This site on a bacterial protein annotated as Pathogenicity locus poses a mixed chemical problem. Hydrophobic side chains lie among acidic and polar ones, on a surface built from helices and loops, so a binder has to cover nonpolar groups without stranding charges or hydrogen-bonding groups. The binder here is a 118-residue nanobody (VHH).

Target sequence: MPFSKEEKEALIELKGVGPTVIKRFEEIGIHSLEELKQYNAEDIAETVASMLNTTCWKNSPQAKSAINAAISLAKK

Starting nanobody: EVQLVESGGRLVRTGGSLRLSCAASGSVSTINLMGWFRQAPGKEREVVALIKVRTGDTWHADFVKGRFTISRDNAKNTVYLQMNSLKPEDTAVYYCAAIAISLGKFYWGQGTQVTVSS

A model of the two together, with the target as the first chain:
Amino acid sequence: MPFSKEEKEALIELKGVGPTVIKRFEEIGIHSLEELKQYNAEDIAETVASMLNTTCWKNSPQAKSAINAAISLAKK
Amino acid sequence: EVQLVESGGRLVRTGGSLRLSCAASGSVSTINLMGWFRQAPGKEREVVALIKVRTGDTWHADFVKGRFTISRDNAKNTVYLQMNSLKPEDTAVYYCAAIAISLGKFYWGQGTQVTVSS
Repeated sequence: MPFSKEEKEALIELKGVGPTVIKRFEEIGIHSLEELKQYNAEDIAETVASMLNTTCWKNSPQAKSAINAAISLAKK
Repeated sequence: EVQLVESGGRLVRTGGSLRLSCAASGSVSTINLMGWFRQAPGKEREVVALIKVRTGDTWHADFVKGRFTISRDNAKNTVYLQMNSLKPEDTAVYYCAAIAISLGKFYWGQGTQVTVSS
């Protein structure tokens, strides 16, 4: 299952977390806040960069900040 | 490292069925997720189905729900995609994927061509 509607609504309110970030989480197999809290932002960013064959995500402070915000939400 | 080998792509008629296979080898214990993506000519690659290695939980994209089923043979480190009720819009190169998030790695197979004729 993708993130629930409630989970997506909570995520989208975070700075830097838009539909694209949520799509990337789902594409690498993170489909809930419970799953998201298991990982660190560096590993997620590197996985997405590897998926896309680019360095943009692993070299982007904005992407890492957005991922960290999402992980922090998941741990509440 | 992980190596992925897809097989099973071929030409089929509209309404037909096809089963794709993807065998994983190498450092397979690091894989948390396997799945299938597809890319049609001139389009972006899109996720088709995913399976979580440890739990067997599956996910399918809405555009294939009810027609495609992902499964895994635990003993062989192999995932399958059973494709039923095929349509011309399913024509694409299908890629196996394996994901090891704790290593920051996403592995792609070489792709297998599926062509659905009208």

Structures and binding outcomes alike are predictions drawn from modeled interfaces, not measurements. Numbering runs sequentially along each chain and follows no antibody scheme. Each variant is made from the template, the best design so far, and compared with it.

With I101W, predicted association with the target deteriorates sharply. In CDR3, Ile101 rests against target Ile28, Ile30 and Tyr39, whereas the tryptophan variant has no reliable bound structure. The indole may be too bulky for this hydrophobic patch.

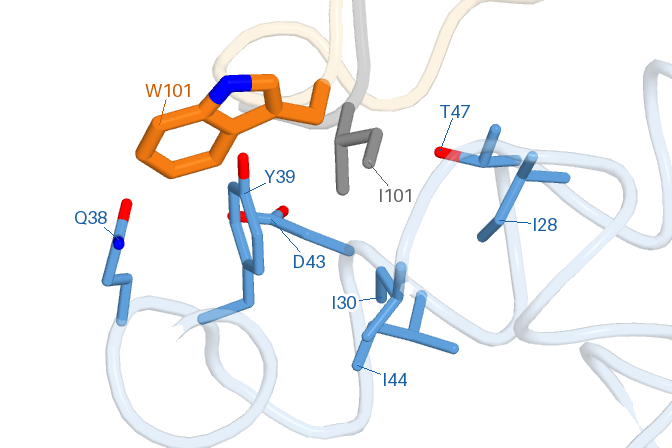
I101W beside target Ile28, Ile30 and Tyr39, with the old side chain gray, the new one orange and target residues blue. In every panel, a dashed line is a polar contact in that particular model; only those that persist from model to model count as bonds in the text.

Together, W59L and F106L greatly reduce predicted affinity. CDR2 Trp59 covers target Met1 and His31, while CDR3 Phe106 lies against target Ile28, Thr47, Ser50 and Met51. With two smaller leucines the binder cannot be placed confidently, though neither change can be blamed alone.

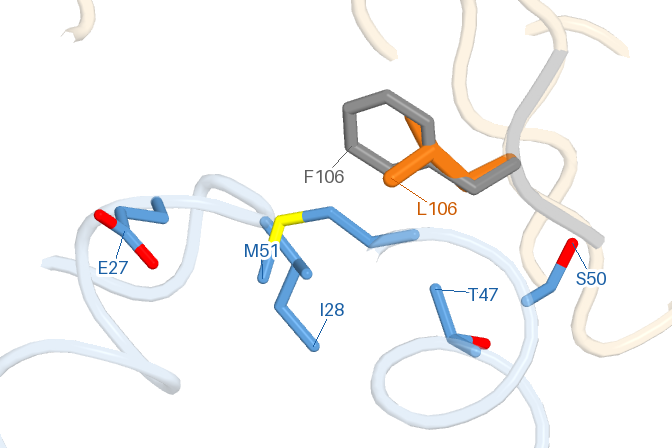
F106L with target Ile28, Thr47, Ser50 and Met51.

After G104P, the binder is expected to hold the target far more loosely than the template does. CDR3 Gly104 only grazes target Asp43, Glu46, Thr47 and Ser50, yet the variant finds no convincing placement. Proline may forbid a loop shape that glycine allows.

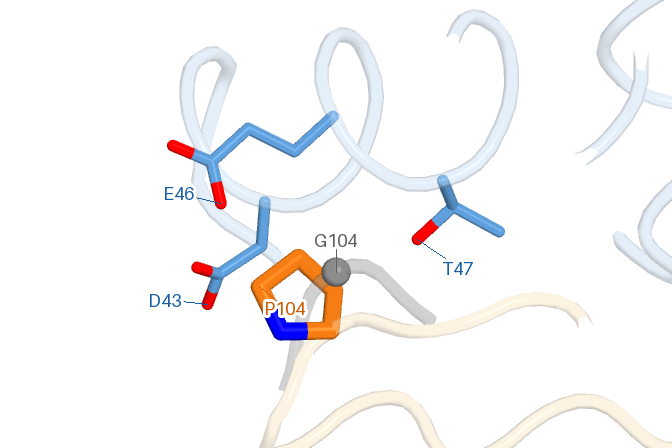
G104P with target Asp43, Glu46 and Thr47.

With K105N, modeled association becomes much weaker. CDR3 Lys105 makes only glancing contact with target Thr47 and Ser50, which does not explain why asparagine leaves the binding mode uncertain.

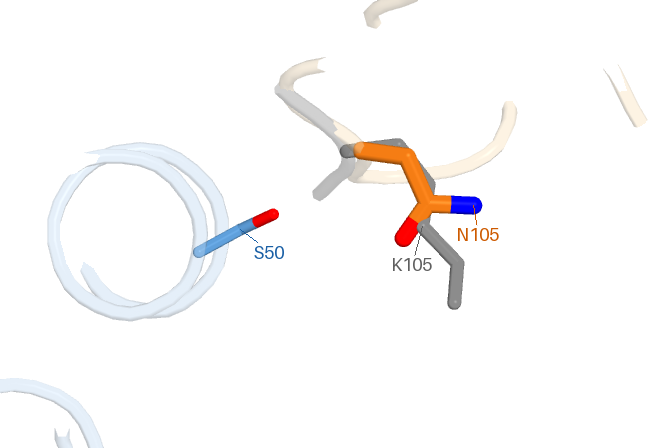
K105N beside target Ser50.

The F106E change severely reduces predicted affinity, and no dependable complex emerges. A carboxylate is probably a poor substitute for the ring that covers nonpolar target Ile28 and Met51, since burying a charge means stripping away its water.

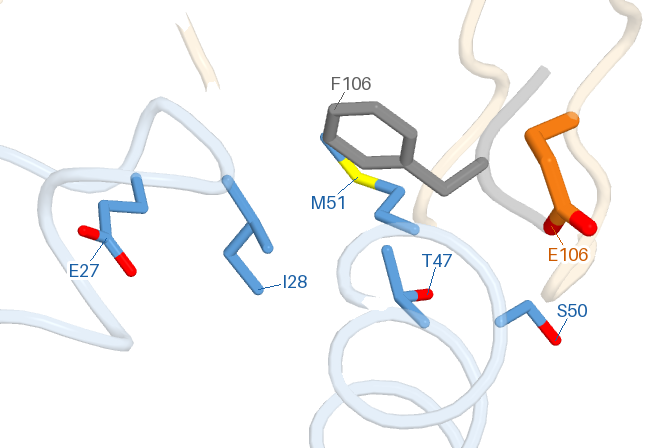
F106E with target Glu27, Ile28 and Met51.

After N32V and K105R, the predicted hold is far looser than the template's. CDR1 Asn32 brushes target Tyr39, and binder Lys105 is similarly peripheral. Although arginine preserves the positive charge, the variant has no trustworthy bound model, and the two effects cannot be separated.

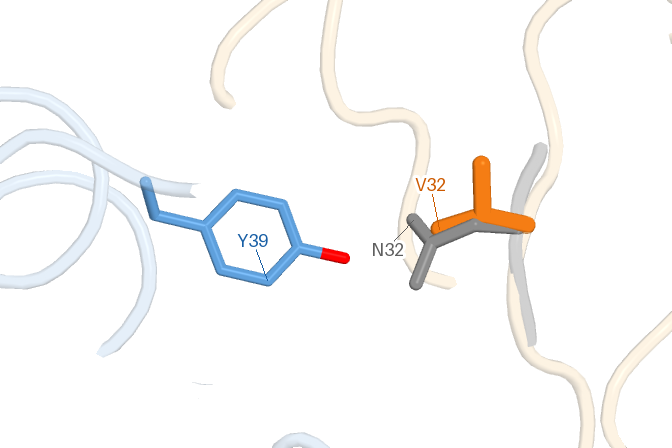
N32V beside target Tyr39.

With F106W, computed association falls steeply. Tryptophan is still aromatic, but the binder no longer has a clear position on the target. The surface around target Ile28, Thr47, Ser50 and Met51 appears to suit the size and shape of a phenyl ring.

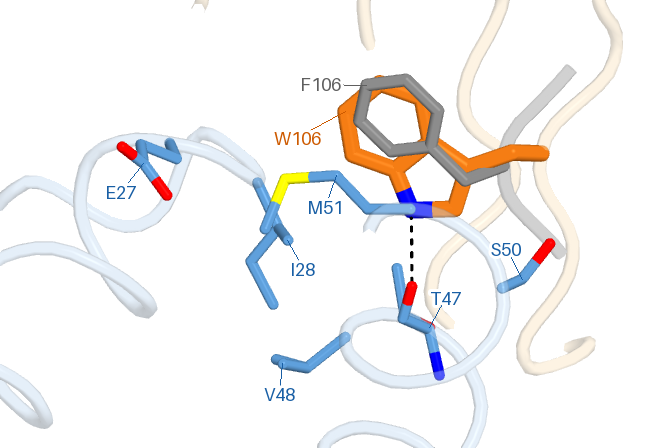
F106W with target Ile28, Thr47, Val48, Ser50 and Met51.

The K105S change greatly lowers predicted affinity. Like asparagine, serine leaves the complex unresolved. Lysine may contribute through loop shape or long-range attraction to this acidic region, but its faint contacts establish neither.

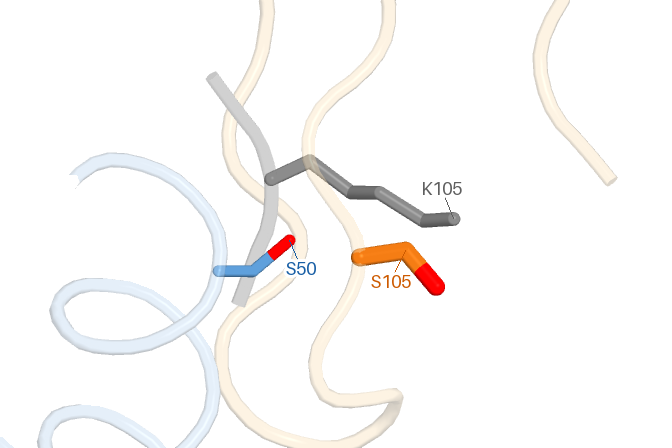
K105S beside target Ser50.

After S102R, the binder is predicted to hold on more tightly than the template does. CDR3 Ser102 scarcely reaches target Tyr39 and Asp43. The longer arginine lies against that tyrosine and hydrogen-bonds to both the side chain and backbone of target Gln38, which plausibly accounts for the gain. Binder Leu33 and Ile99 also pick up contact with target Ile28, while binder Trp59 loses target His31. This variant becomes the template.

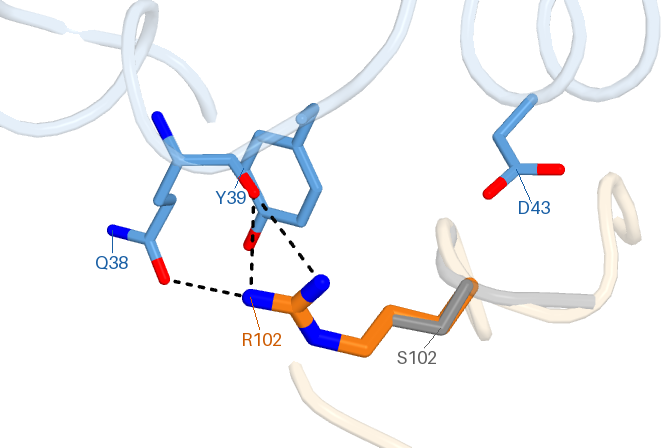
S102R with target Gln38, Tyr39 and Asp43.

With L103R, predicted association deteriorates badly. CDR3 Leu103 skims target Glu46, but arginine forms no salt bridge there, nor any lasting contact. The binder shifts, and its Ile101 loses packing against target Ile28 and Asp43 along with a backbone hydrogen bond to target Thr47. The cost thus seems to arise at a neighboring position.

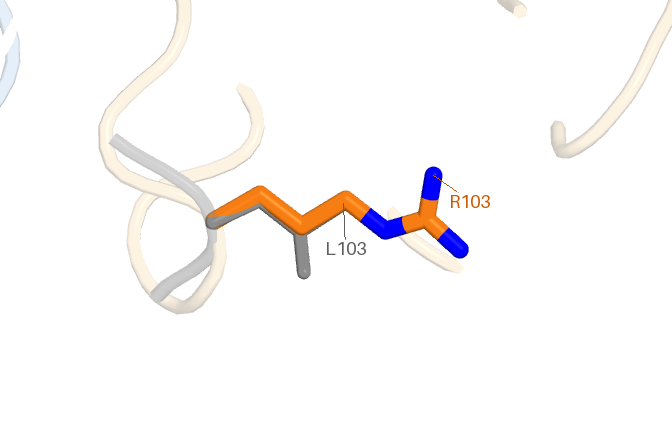
L103R, with no target residue close enough to draw.

The N32D change enhances predicted affinity. Binder Asn32 lightly touches target Ile28 and Tyr39, and aspartate has no persistent contact, so the benefit is probably indirect. In the framework, Phe37 now meets target Glu27 and Glu44 forms a salt bridge with target Lys23. Binder Trp59 regains target His31, although binder Leu33 and Ile101 lose target Ile28 and Asp43, respectively. N32D joins S102R in the template.

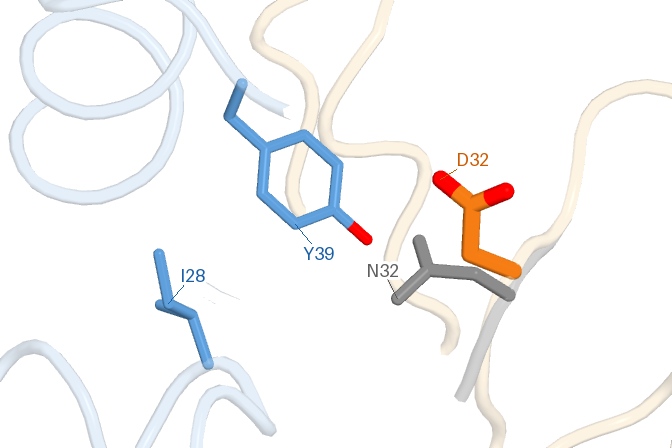
N32D with target Ile28 and Tyr39.

After K105S and F106G, the modeled grip is much looser than the template's. Binder Ser105 keeps the same marginal contacts, and Gly106 retains the backbone hydrogen bond to target Ser50, but all the ring's packing disappears. Binder Phe37, Ile99 and Trp108 close in on target Met51, apparently without compensating. Because K105S also fares poorly alone, the missing ring may be only part of the cause.

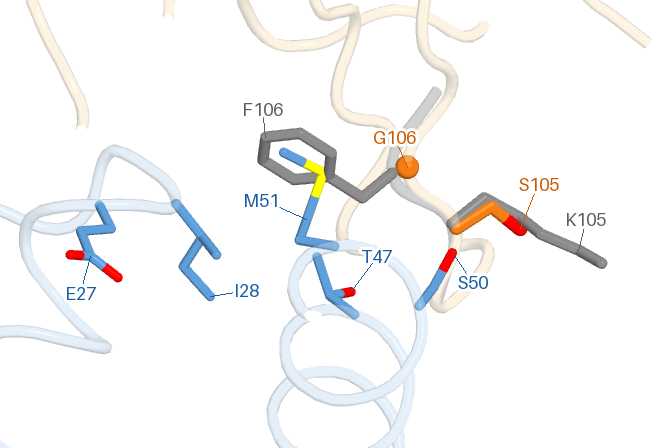
F106G and K105S with target Ile28, Thr47, Ser50 and Met51.

With K52H and F106W, association is predicted to be far weaker, and the bound arrangement is uncertain. In the template, CDR2 Lys52 forms a salt bridge with target Glu35, which a shorter, mostly neutral histidine is unlikely to reproduce. However, F106W is damaging by itself, so the cost of K52H remains unknown.

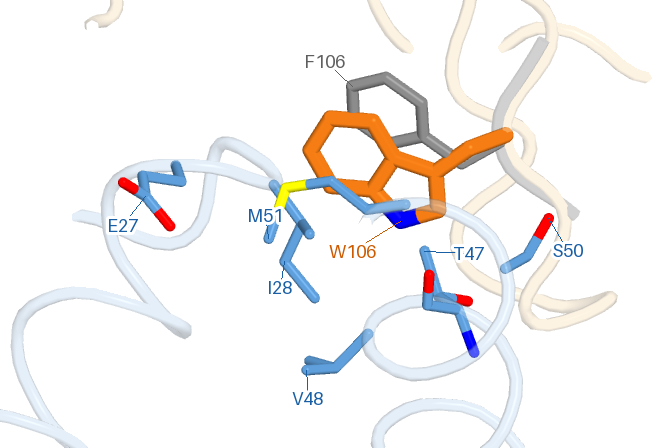
F106W with target Glu27, Ile28, Thr47, Ser50 and Met51.

Combined, L33N and W59V raise predicted affinity. CDR1 Asn33 keeps leucine's contact with target Gly29 and adds a hydrogen bond to the backbone of target Ile28, something a hydrocarbon side chain cannot offer. Binder Val59 still touches target Met1 and His31 despite its smaller size.

Binder Lys52 also gains hydrogen bonds to target His31 and the Gly29 backbone and packs against that histidine, while the salt bridge from binder Glu44 to target Lys23 is lost. Better polar pairing with this target loop may explain the result, though neither change is tested alone. Both enter the template.

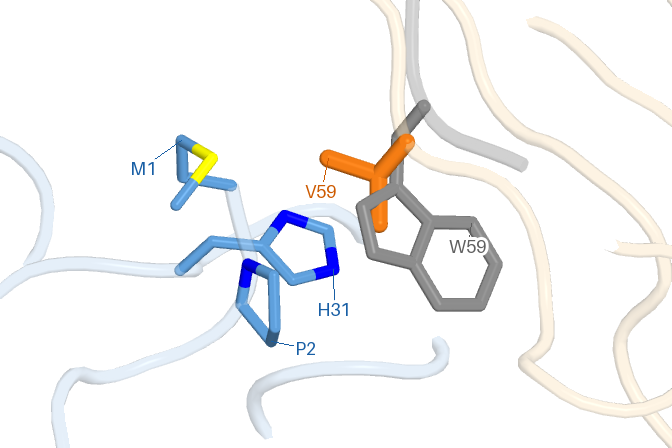
W59V with target Met1, Pro2 and His31.

After V59M and F106S, the binder is expected to hold more loosely than the template does. Binder Met59 keeps target His31 but loses Met1. Binder Ser106 adds hydrogen bonds to target Ser50 and the Met51 backbone while giving up the ring's packing. Among other shifts, framework Trp108 loses its own hydrogen bond to that backbone. The new polar contacts seem not to repay the losses, to which either change may contribute.

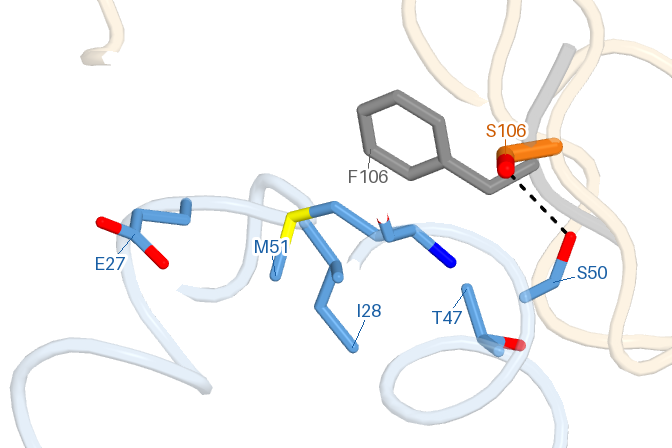
F106S with target Ile28, Thr47, Ser50 and Met51.

With V53A and T55S, predicted association stays about the same. Neither CDR2 position contacts the target consistently before or after, so trimming them probably matters little to the interface. The template is unchanged.

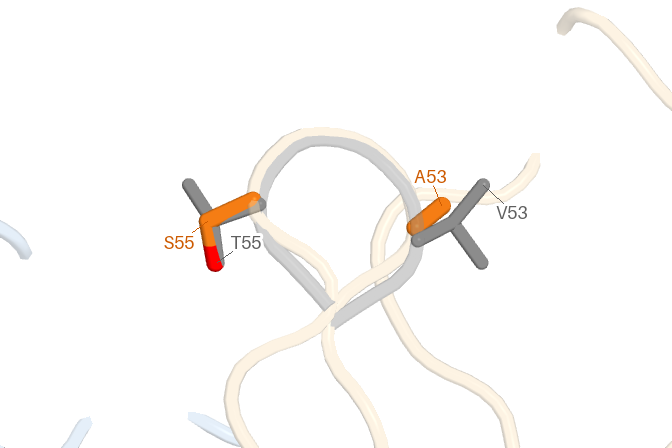
V53A and T55S, with no target residue close enough to draw.

The I101F change reduces predicted affinity. Phenylalanine still meets target Ile28, Ile30 and Tyr39 and now leans on Thr47, but it loses isoleucine's backbone hydrogen bond to that threonine and its contact with target Asp43. Binder Asn33 also stops packing against target Gly29. As with tryptophan, a ring seems to fit less well than a branched aliphatic chain, and the template keeps Ile101.

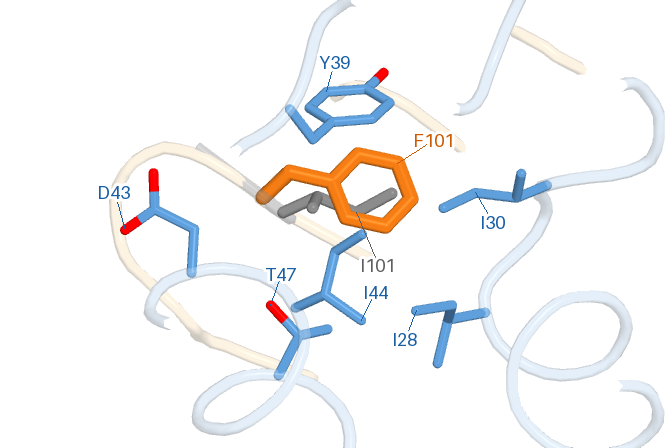
I101F with target Ile28, Ile30, Tyr39, Asp43 and Thr47.

The best design overall carries N32D, L33N, W59V and S102R. Its interface is modeled confidently, and it is predicted to bind far better than the starting nanobody.

Final sequence: EVQLVESGGRLVRTGGSLRLSCAASGSVSTIDNMGWFRQAPGKEREVVALIKVRTGDTVHADFVKGRFTISRDNAKNTVYLQMNSLKPEDTAVYYCAAIAIRLGKFYWGQGTQVTVSS

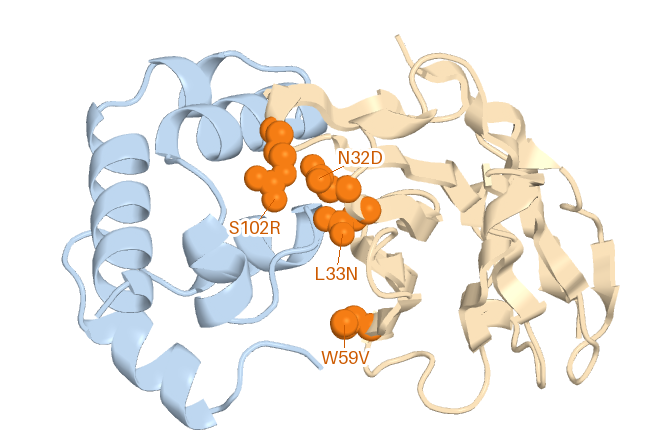
The whole final complex, with the target pale blue, the binder pale orange and side chains that differ from the start as orange spheres.

For this target, the predictions favor a closely fitted hydrophobic center supplied by CDR3. That means isoleucine at 101 against target Ile28, Ile30 and Tyr39, and phenylalanine at 106 against target Ile28, Thr47, Ser50 and Met51. Binder Ile99 adds packing on target Ile28, and framework Trp108 hydrogen-bonds to the target Met51 backbone.

Around that center, they favor polar side chains that reach a partner: binder Arg102 to target Gln38, binder Asn33 to the target Ile28 backbone, and binder Lys52 to target Gly29, His31 and Glu35. On the binder, valine suffices at 59 when paired with Asn33, and aspartate is preferred at 32 despite having no steady contact.

They disfavor aromatic rings at binder position 101, arginine at 103, proline at 104, and replacing Lys105 or Phe106. Positions 103 to 105 hardly touch the target, so sparse contact alone does not make a CDR3 residue safe to change.